# Nanobody variants against an RNA 2',3'-cyclic phosphodiesterase

The target was an RNA 2',3'-cyclic phosphodiesterase from Algiphilus sp., or possibly one domain of it.

Target sequence: MRRPLRAAQSSAAGHDERLFFALWPDAPLRDALCRYQRHPDAGGRPIANCQLHLTLAFAGRVSPAQGQGLRDAAATVTESRFFLSLDWLDHFRATRVQWLGPRRPPDALLRLAAVLRGHCRAAGIAQPEANFQPHVTLQRQIRRPLRGAVAPALGWWVDHFVLVESGAQGRAGDYRVVSRWPLR

Starting nanobody, 122 residues: QVQLQESGGGLVQAGGSLRLSCAASGTISSFDGYGWYRQAPGKEREFVATIDSDGDTDYADSVKGRFTISRDNAKNTVYLQMNSLKPEDTAVYYCAVERFYGGSGSGISTYWGQGTQVTVSS

Predicted complex (target, then binder):
Amino acid sequence: MRRPLRAAQSSAAGHDERLFFALWPDAPLRDALCRYQRHPDAGGRPIANCQLHLTLAFAGRVSPAQGQGLRDAAATVTESRFFLSLDWLDHFRATRVQWLGPRRPPDALLRLAAVLRGHCRAAGIAQPEANFQPHVTLQRQIRRPLRGAVAPALGWWVDHFVLVESGAQGRAGDYRVVSRWPLR
Amino acid sequence: QVQLQESGGGLVQAGGSLRLSCAASGTISSFDGYGWYRQAPGKEREFVATIDSDGDTDYADSVKGRFTISRDNAKNTVYLQMNSLKPEDTAVYYCAVERFYGGSGSGISTYWGQGTQVTVSS
């Protein structure tokens, strides 16, 4: 039912969103990642299980018009499905972040991220010029960084990507998948 | 968005000292982590020292007690004081900075400088 039961408060309509594009693990993969967080002890604080993901492109705070533009652009993506092997533990040393990712990222993953970052730029959202390092953050504030091959590797058949809203219910780190698109 | 300029490299005799500087400029004015790395000919780039936004430092075992990392937030500059230099410290030294672009480490960007040569003669 659409209203307008009362005079709409225009100043309350159309809130900005805080958005990013990601690969979102399914329940079995999420469970495997959670177990992995507990076994290698990097001395850090684990990321909440519901927050495990691989970021493709970060948009940040966007207007309702920008958010719709990103959704429209995401619907035009024709990148192929791909297999992703999470086979390498490594870290970002200066920020003390422990992560799991592909030692050699598939070209399809790199292309998908590049396309989505391009759409963010076209929508007026600055993107970092830094190299893209695909990763799933496991821990922050680590004291004993770990680096090396993971056996067994965690396999991820990637057949879609998502748009995620952070802080949707006024809580930092409260992620909600708001849109989903298939890969070809 | 970020330019990093290393300076302070050069030729020094074993036992000597050098101080490297890395100044950040551009549209980004603050970072969450700063680091120095080095690459000797024919070898992989290796970690030397880091300092995070809380001031916590970390060092490679090979440089502990000889090298000190520090920063000046007002100047967006990170320093590496290198004392008691050895021929094994000969390398191109790179500055790197990292910045979060989201909560819980969901987005991290790393920016690298062009490097400065340090040569330690015996």
């Amino acid at each position: 039912m659409r209203r307008p039961l009362r005079a709409a408060q225009s100043s309350a309509a159309g809130h900005d969103e805080r958005l990013f594009f990601a690969l979102w693990p399914d329940a079995p993969l999420r469970d495997a990642l959670c177990r992995y967080q507990r076994h290698p002890d990097a001395g850090g604080r684990p990321i909440a299980n519901c927050q495990l993901h691989l970021t493709l492109a970060f948009a940040g705070r966007v207007s309702p018009a920008q958010g719709q533009g990103l959704r429209d652009a995401a619907a035009t993506v024709t990148e192929s499905r791909f297999f992703l092997s999470l086979d390498w533990l490594d870290h970002f040393r200066a920020t003390r972040v422990q992560w799991l990712g592909p030692r050699r990222p598939p070209d399809a993953l790199l292309r998908l991220a590049a396309v989505l970052r391009g759409h963010c730029r076209a929508a007026g959202i600055a993107q970092p010029e830094a190299n893209f390092q695909p990763h799933v953050t496991l821990q922050r504030q680590i004291r004993r960084p770990l680096r090396g091959a993971v056996a067994p590797a965690l396999g991820w058949w990637v057949d879609h990507f998502v748009l995620v809203e952070s802080g949707a219910q006024g809580r930092a780190g409260d992620y909600r998948v708001v849109s989903r698109w298939p890969l070809r | 968005q970020v330019q990093l300029q290393e300076s302070g490299g050069g030729l020094v005799q074993a036992g000597g000292s050098l101080r490297l500087s890395c100044a950040a400029s551009g549209t980004i004015s603050s970072f969450d982590g700063y680091g120095w790395y080095r690459q000797a000919p024919g070898k992989e780039r290796e970690f030397v020292a880091t300092i995070d936004s809380d001031g916590d430092t970390d060092y490679a075992d090979s440089v502990k007690g000889r090298f000190t990392i520090s920063r000046d937030n007002a100047k967006n500059t990170v320093y590496l004081q290198m004392n008691s230099l050895k021929p094994e410290d000969t390398a191109v030294y790179y500055c790197a900075v990292e910045r979060f672009y989201g909560g819980s480490g969901s987005g991290i960007s790393t920016y690298w400088g062009q490097g400065t040569q340090v040569t330690v003669s015996s």

The target site combined strand residues, including Thr55, Phe58, Phe92, Arg96, Val97 and Arg140, with loop residues, including His53, Arg93 to Thr95 and Pro128. The nanobody approached mainly through its CDR2 and CDR3 loops. Both chains are numbered sequentially, without an antibody scheme.

All structures and outcomes here were computed, so every binding effect is a prediction, not a measurement. Each variant was built on the template, the best design up to that point. Replacements are always in the nanobody.

## Phe31Arg

Phe31, in CDR1, had no steady contact with the target. The predicted effect of Phe31Arg was an improvement, and it entered the template.

Arg31 lay near the target's Arg140, a pairing that should repel, while the nanobody's Ser104 gained packing against Ile47. These contacts do not readily explain the gain.

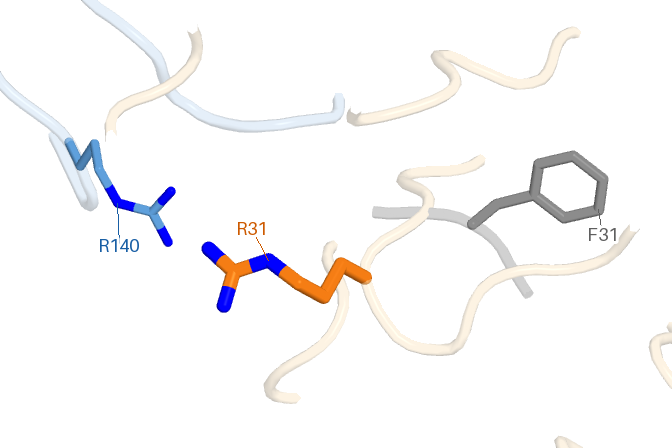
Phe31Arg near Arg140, with the old binder laid onto the new pose, the old side chain gray, the new orange and target residues blue. Dashes in these pictures mark polar contacts in a single prediction; the description keeps to bonds found in a majority of the models.

## Phe100Tyr and Ile108Val

In CDR3, Phe100 rested against the target's Arg140, and Ile108 against its Phe92 and Val97. In a word, the prediction for this pair was worse.

Tyr100 still met Arg140, but the shorter Val108 no longer reached Val97. Lost hydrophobic packing may have contributed, though the added hydroxyl could also have mattered.

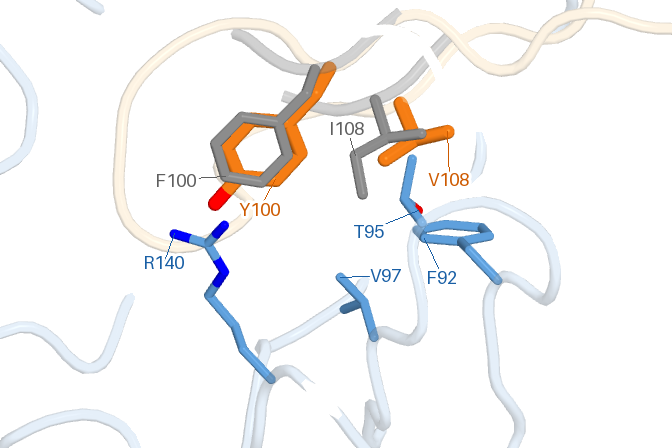
Phe100Tyr and Ile108Val with target Phe92, Thr95, Val97 and Arg140.

## Gly102Ser and Ile108His

Gly102 grazed the target's Phe58, while Ile108 lay against Phe92 and Val97. This variant was predicted to bind about as well as the template, which stayed.

Ser102 packed against Phe58, and His108 traded Val97 for a hydrogen bond to Thr95. The nanobody's Ser106 lost its backbone hydrogen bond to Thr55. Gains and losses plausibly cancelled.

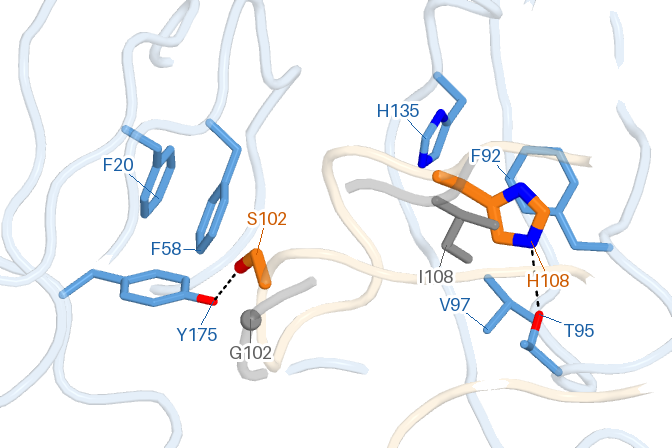
Gly102Ser and Ile108His with target residues including Phe58, Phe92, Thr95 and Val97.

## Gly102Asp

Here the glycine brushing the target's Phe58 was replaced alone. The predicted result was a wash, leaving the template unchanged.

Asp102 reached Phe58, but the nanobody's Ser104 left Ile47 and Ser106 again lost its bond to Thr55. A side chain here apparently bought contact at its neighbors' expense.

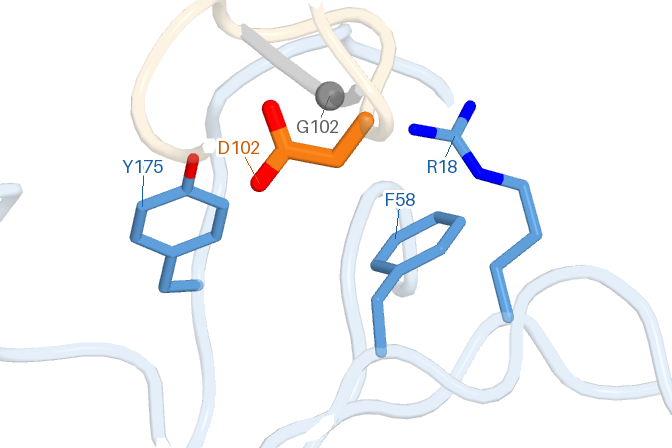
Gly102Asp with target Arg18, Phe58 and Tyr175.

## Phe100Trp and Ser106Arg

Phe100 touched the target's Arg140; Ser106 sat against His53 and bonded through its backbone to Thr55. Summed up briefly, the prediction was far worse.

No reliable pose emerged. Both side chains grew, and arginine may not have fitted the serine's space, but neither replacement was isolated.

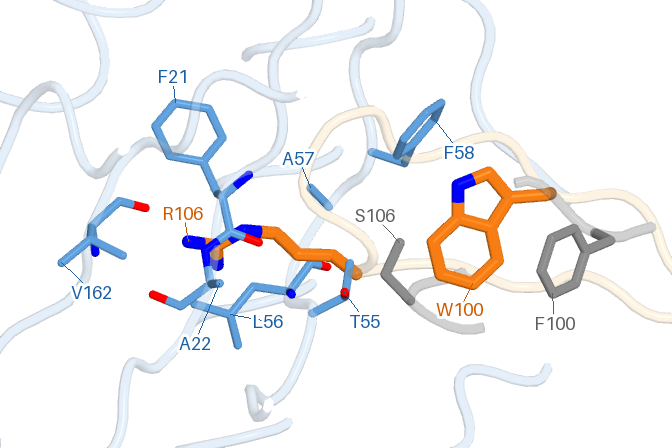
Phe100Trp and Ser106Arg laid onto the earlier design's pose, with target residues including Thr55, Leu56, Ala57 and Phe58.

## Asp52Ser and Ser104Glu

Asp52, in CDR2, formed a salt bridge with the target's Arg96. Ser104 touched Ile47 and hydrogen-bonded to Gln51 and, through its backbone, Thr137. This variant was a stronger predicted binder and became the template.

Ser52 gave up its bridge, while Glu104 formed one with Arg140. The neighboring backbone shifted its bonds, gaining His53 and Tyr175 but losing Thr55 and Thr137. Pairing Arg140 with an acid probably helped, and the nanobody's Asp56 still served Arg96, although the credit cannot be divided.

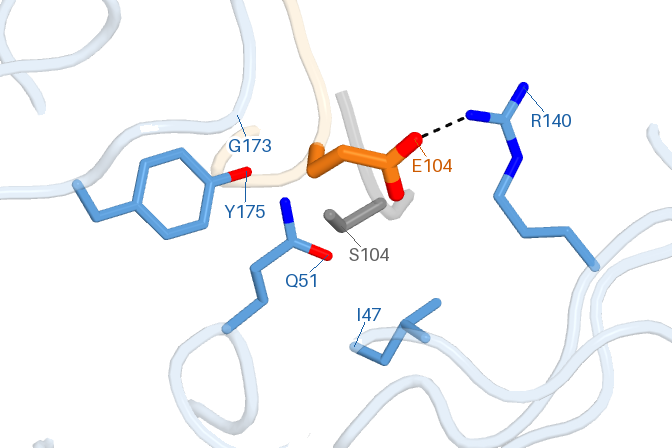
Ser104Glu with target Ile47, Gln51, Arg140, Gly173 and Tyr175.

## Gly33Leu and Tyr34Asp

In CDR1, Gly33 skimmed the target's Ala94 and Thr95, and Tyr34 skimmed Ala94. The predicted effect was a large impairment.

The complex could not be modelled confidently. Leucine may have crowded the target loop, or losing the aromatic ring may have unsettled CDR1.

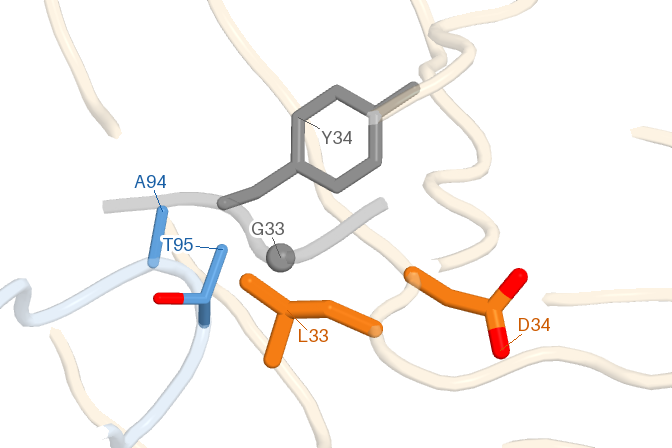
Gly33Leu and Tyr34Asp with target Ala94 and Thr95.

## Gly105Leu

Gly105 made backbone hydrogen bonds to the target's His53 and Tyr175. In a word, the prediction was neutral, and the glycine stayed.

Leu105 packed against Ile47 and Arg140, and nearby nanobody residues found Arg18, Phe20 and Ser166. However, Glu104 lost its bridge to Arg140, suggesting an even exchange of interactions.

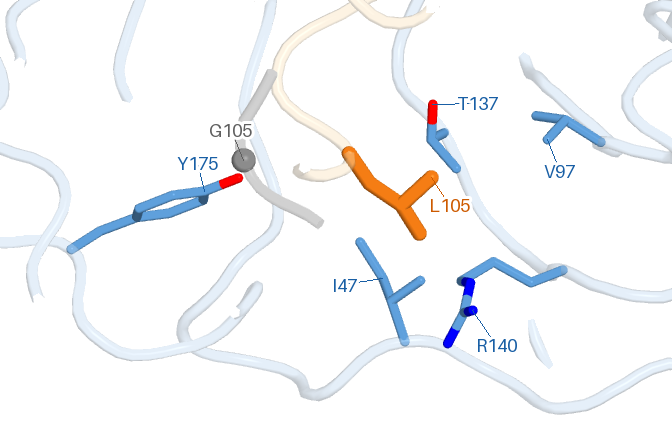
Gly105Leu with target residues including Ile47, Arg140 and Tyr175, the old binder laid onto the new pose.

## Phe100Trp and Ile108Tyr

Phe100 now lay against the target's Thr95 and Val97, and Ile108 touched both, plus Phe92. This variant was expected to bind more weakly than the template.

Trp100 spread across Phe92, Val97, Thr137 and Arg140, while Tyr108 retained only Phe92. The nanobody's Glu104 lost its bridge. The larger rings may have competed for the same surface.

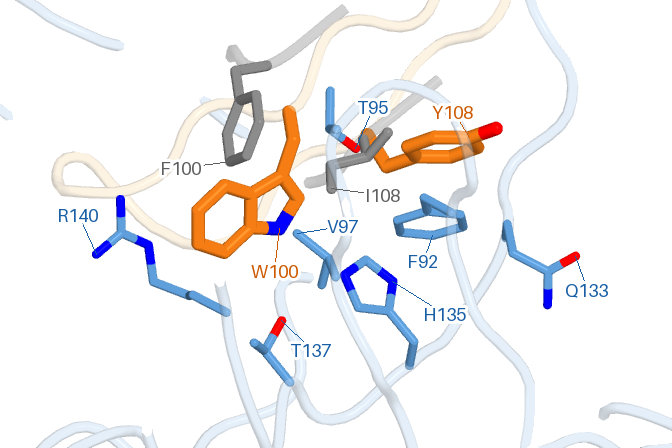
Phe100Trp and Ile108Tyr with target residues including Phe92, Val97, Thr137 and Arg140.

## Gly102Ala and Ile108Trp

Gly102 lightly touched the target's Arg18 and Phe58; Ile108 packed against Phe92, Thr95 and Val97. The forecast was a severe impairment.

No dependable pose was found. Since serine and aspartate had been tolerated at 102, tryptophan's bulk is the likelier cause.

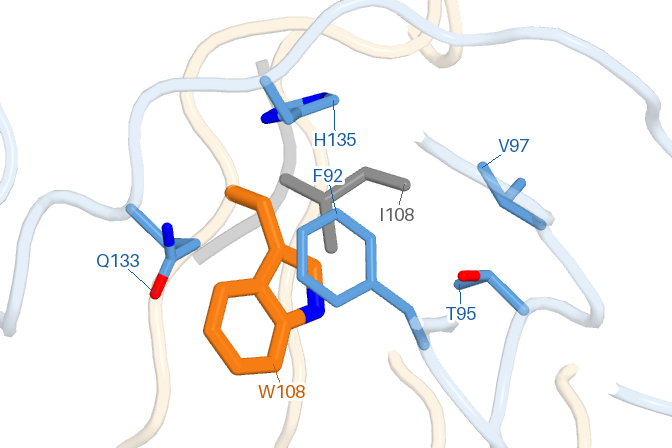
Ile108Trp with target Phe92, Thr95, Val97, Gln133 and His135.

## Ser53Gly and Phe100Arg

Ser53 had no lasting target contact, and Phe100 lay on the target's Thr95 and Val97. In a word, the prediction was better, and both replacements were kept.

Gly53 remained out of contact, and Arg100 retained only Thr95. The nanobody's Gly105 switched its backbone bonding from His53 to His135 and Thr137, while Ser106 regained His53. Removing the ring may have let CDR3 settle, though Gly53 could have contributed indirectly.

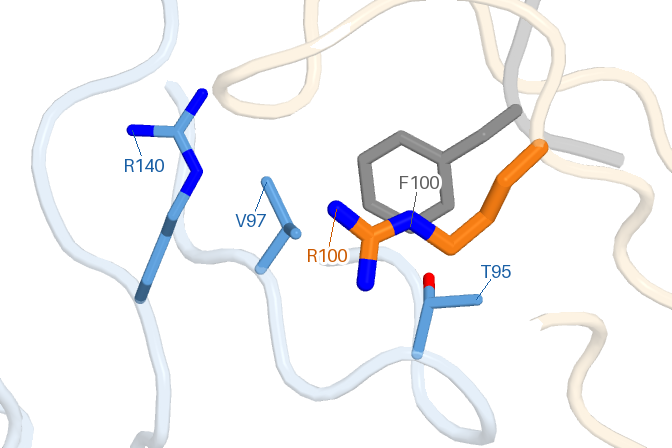
Phe100Arg with target Thr95, Val97 and Arg140.

## Ser52Tyr and Asp56Asn

Ser52 grazed the target's Ala94 and Arg96, while Asp56 formed a salt bridge with Arg96. This variant was a much weaker predicted binder.

Tyr52 packed against Ala94 and Arg96, but neutral Asn56 lost contact. The nanobody's Thr50 left Ala94 and Arg100 left Thr95, although its Glu44 gained a bridge to Arg147. Removing Arg96's remaining acidic partner, adding bulk beside it, or both probably disturbed the fit.

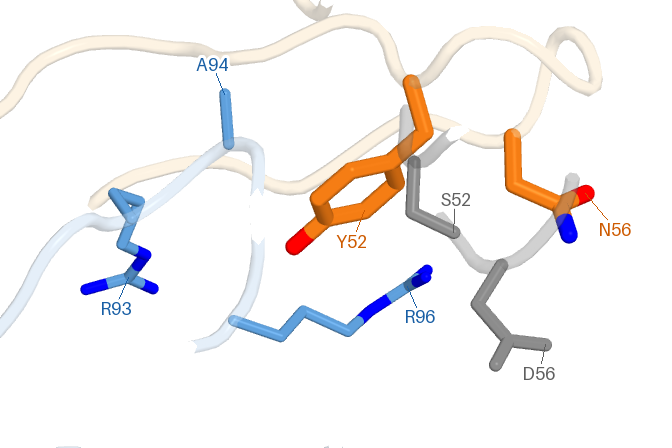
Ser52Tyr and Asp56Asn with target Arg93, Ala94 and Arg96.

## Arg100Lys and Gly107Ala

Arg100 touched the target's Thr95, and Gly107 had no steady partner. The predicted effect was an improvement, so this became the template.

Lys100 kept Thr95, and Ala107 gained packing against Phe58. A methyl group on an aromatic ring is a plausible benefit, and alanine also restricts backbone flexibility, but lysine may share the credit.

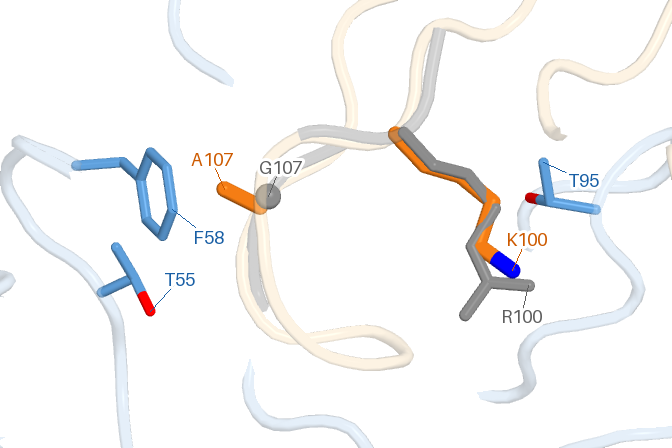
Arg100Lys and Gly107Ala with target Thr55, Phe58 and Thr95.

## Gly35Leu and Glu98Arg

Gly35 just reached the target's Ala94. Glu98 packed against Phe92 and Ala94 and hydrogen-bonded to the backbone of Arg93 through Thr95, as well as Thr95's side chain. In short, the prediction was far worse.

No credible pose remained. Arginine cannot accept hydrogen bonds from backbone amides as a carboxylate does, and leucine may have added crowding.

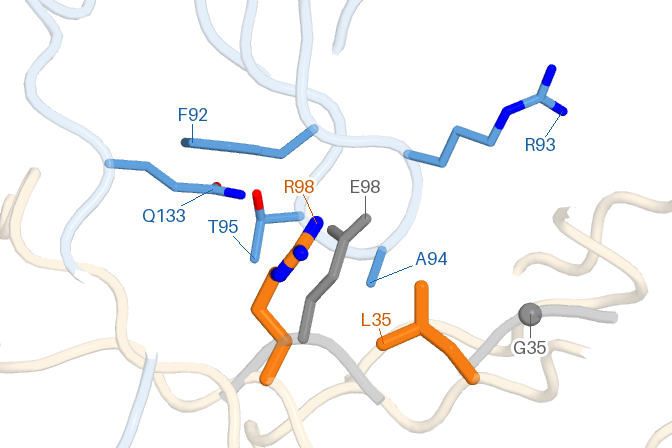
Gly35Leu and Glu98Arg with target Phe92, Arg93, Ala94, Thr95 and Gln133.

## Lys100Arg and Ser106Pro

Lys100 touched the target's Thr95; Ser106 lay against His53 and bonded to Thr55. This variant was predicted to bind less well than the template.

Arg100 kept Thr95 but approached the like-charged Arg140. Pro106 packed against Phe20 and Phe58 and made backbone bonds to His53 and Thr55, yet the nanobody's Gly105 lost His135 and Thr137. Arginine had been accommodated earlier, so proline's constraint on the loop is a reasonable suspect, perhaps alongside repulsion.

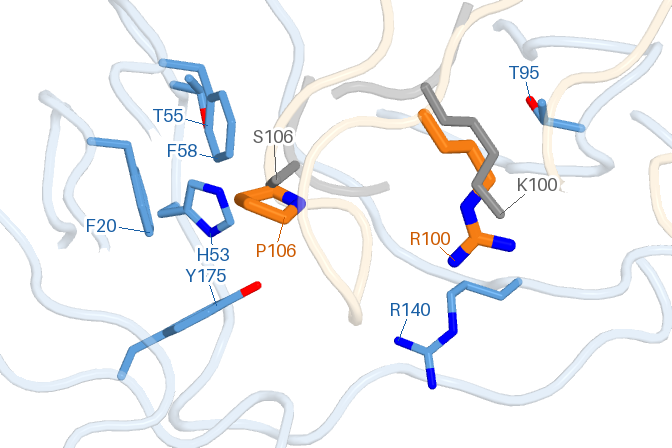
Lys100Arg and Ser106Pro with target residues including Phe20, His53, Phe58, Thr95 and Arg140.

## Lys100Pro and Ser109Gln

Lys100 rested on the target's Thr95, and Ser109 on Pro128. The predicted effect was an impairment.

Both contacts survived, and Gln109 added Ala130, so contacts do not explain the loss. Proline may have strained the backbone.

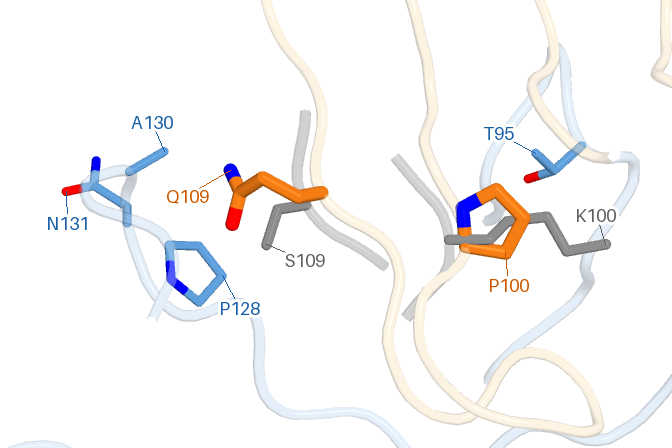
Lys100Pro and Ser109Gln with target Thr95, Pro128, Ala130 and Asn131.

## The final design

The best design was the template produced by Arg100Lys and Gly107Ala. Relative to the start, it carried Phe31Arg, Asp52Ser, Ser53Gly, Phe100Lys, Ser104Glu and Gly107Ala. It was predicted to bind far better, with a confidently modelled interface.

Final sequence: QVQLQESGGGLVQAGGSLRLSCAASGTISSRDGYGWYRQAPGKEREFVATISGDGDTDYADSVKGRFTISRDNAKNTVYLQMNSLKPEDTAVYYCAVERKYGGEGSAISTYWGQGTQVTVSS

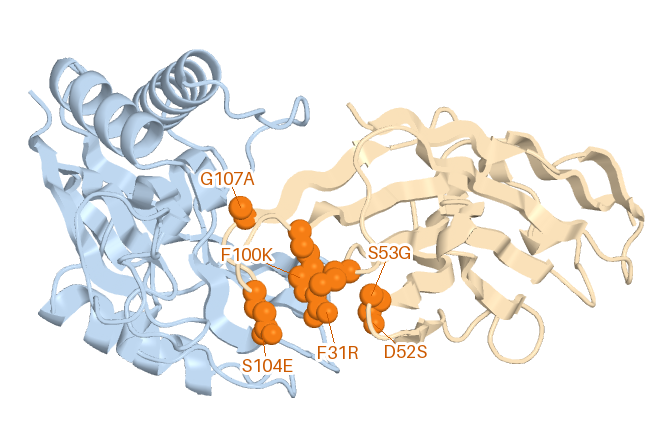
The final complex, with the target pale blue, the nanobody pale orange and side chains differing from the start as orange spheres.

## What this target wants

The predictions favored acidic nanobody residues facing the target's arginines: Asp56 for Arg96, Asp58 (never varied) for Arg93, and Glu104 for Arg140. They also favored keeping Glu98, which hydrogen-bonded to the target's Arg93 to Thr95 loop.

Nonpolar packing came from the nanobody's Ile108 against Phe92 and Val97, Tyr101 against Phe58 and Pro128, and Ala107 against Phe58. The best design had flexible Lys100 beside Thr95, with small Gly105 and Ser106 making backbone bonds to His135, Thr137 and Thr55. Side chains at 102 and leucine at 105 brought no predicted gain.

The predictions disfavored variants that removed the acid at 56 or 98, put leucine at 33 or 35, placed tyrosine or tryptophan at 100 or 108, or introduced proline at 100 or 106. Arginine at 106, tyrosine at 52 and aspartate at 34 also appeared in poor variants. All of these came in pairs, so they are cautions about combinations more than verdicts on single residues.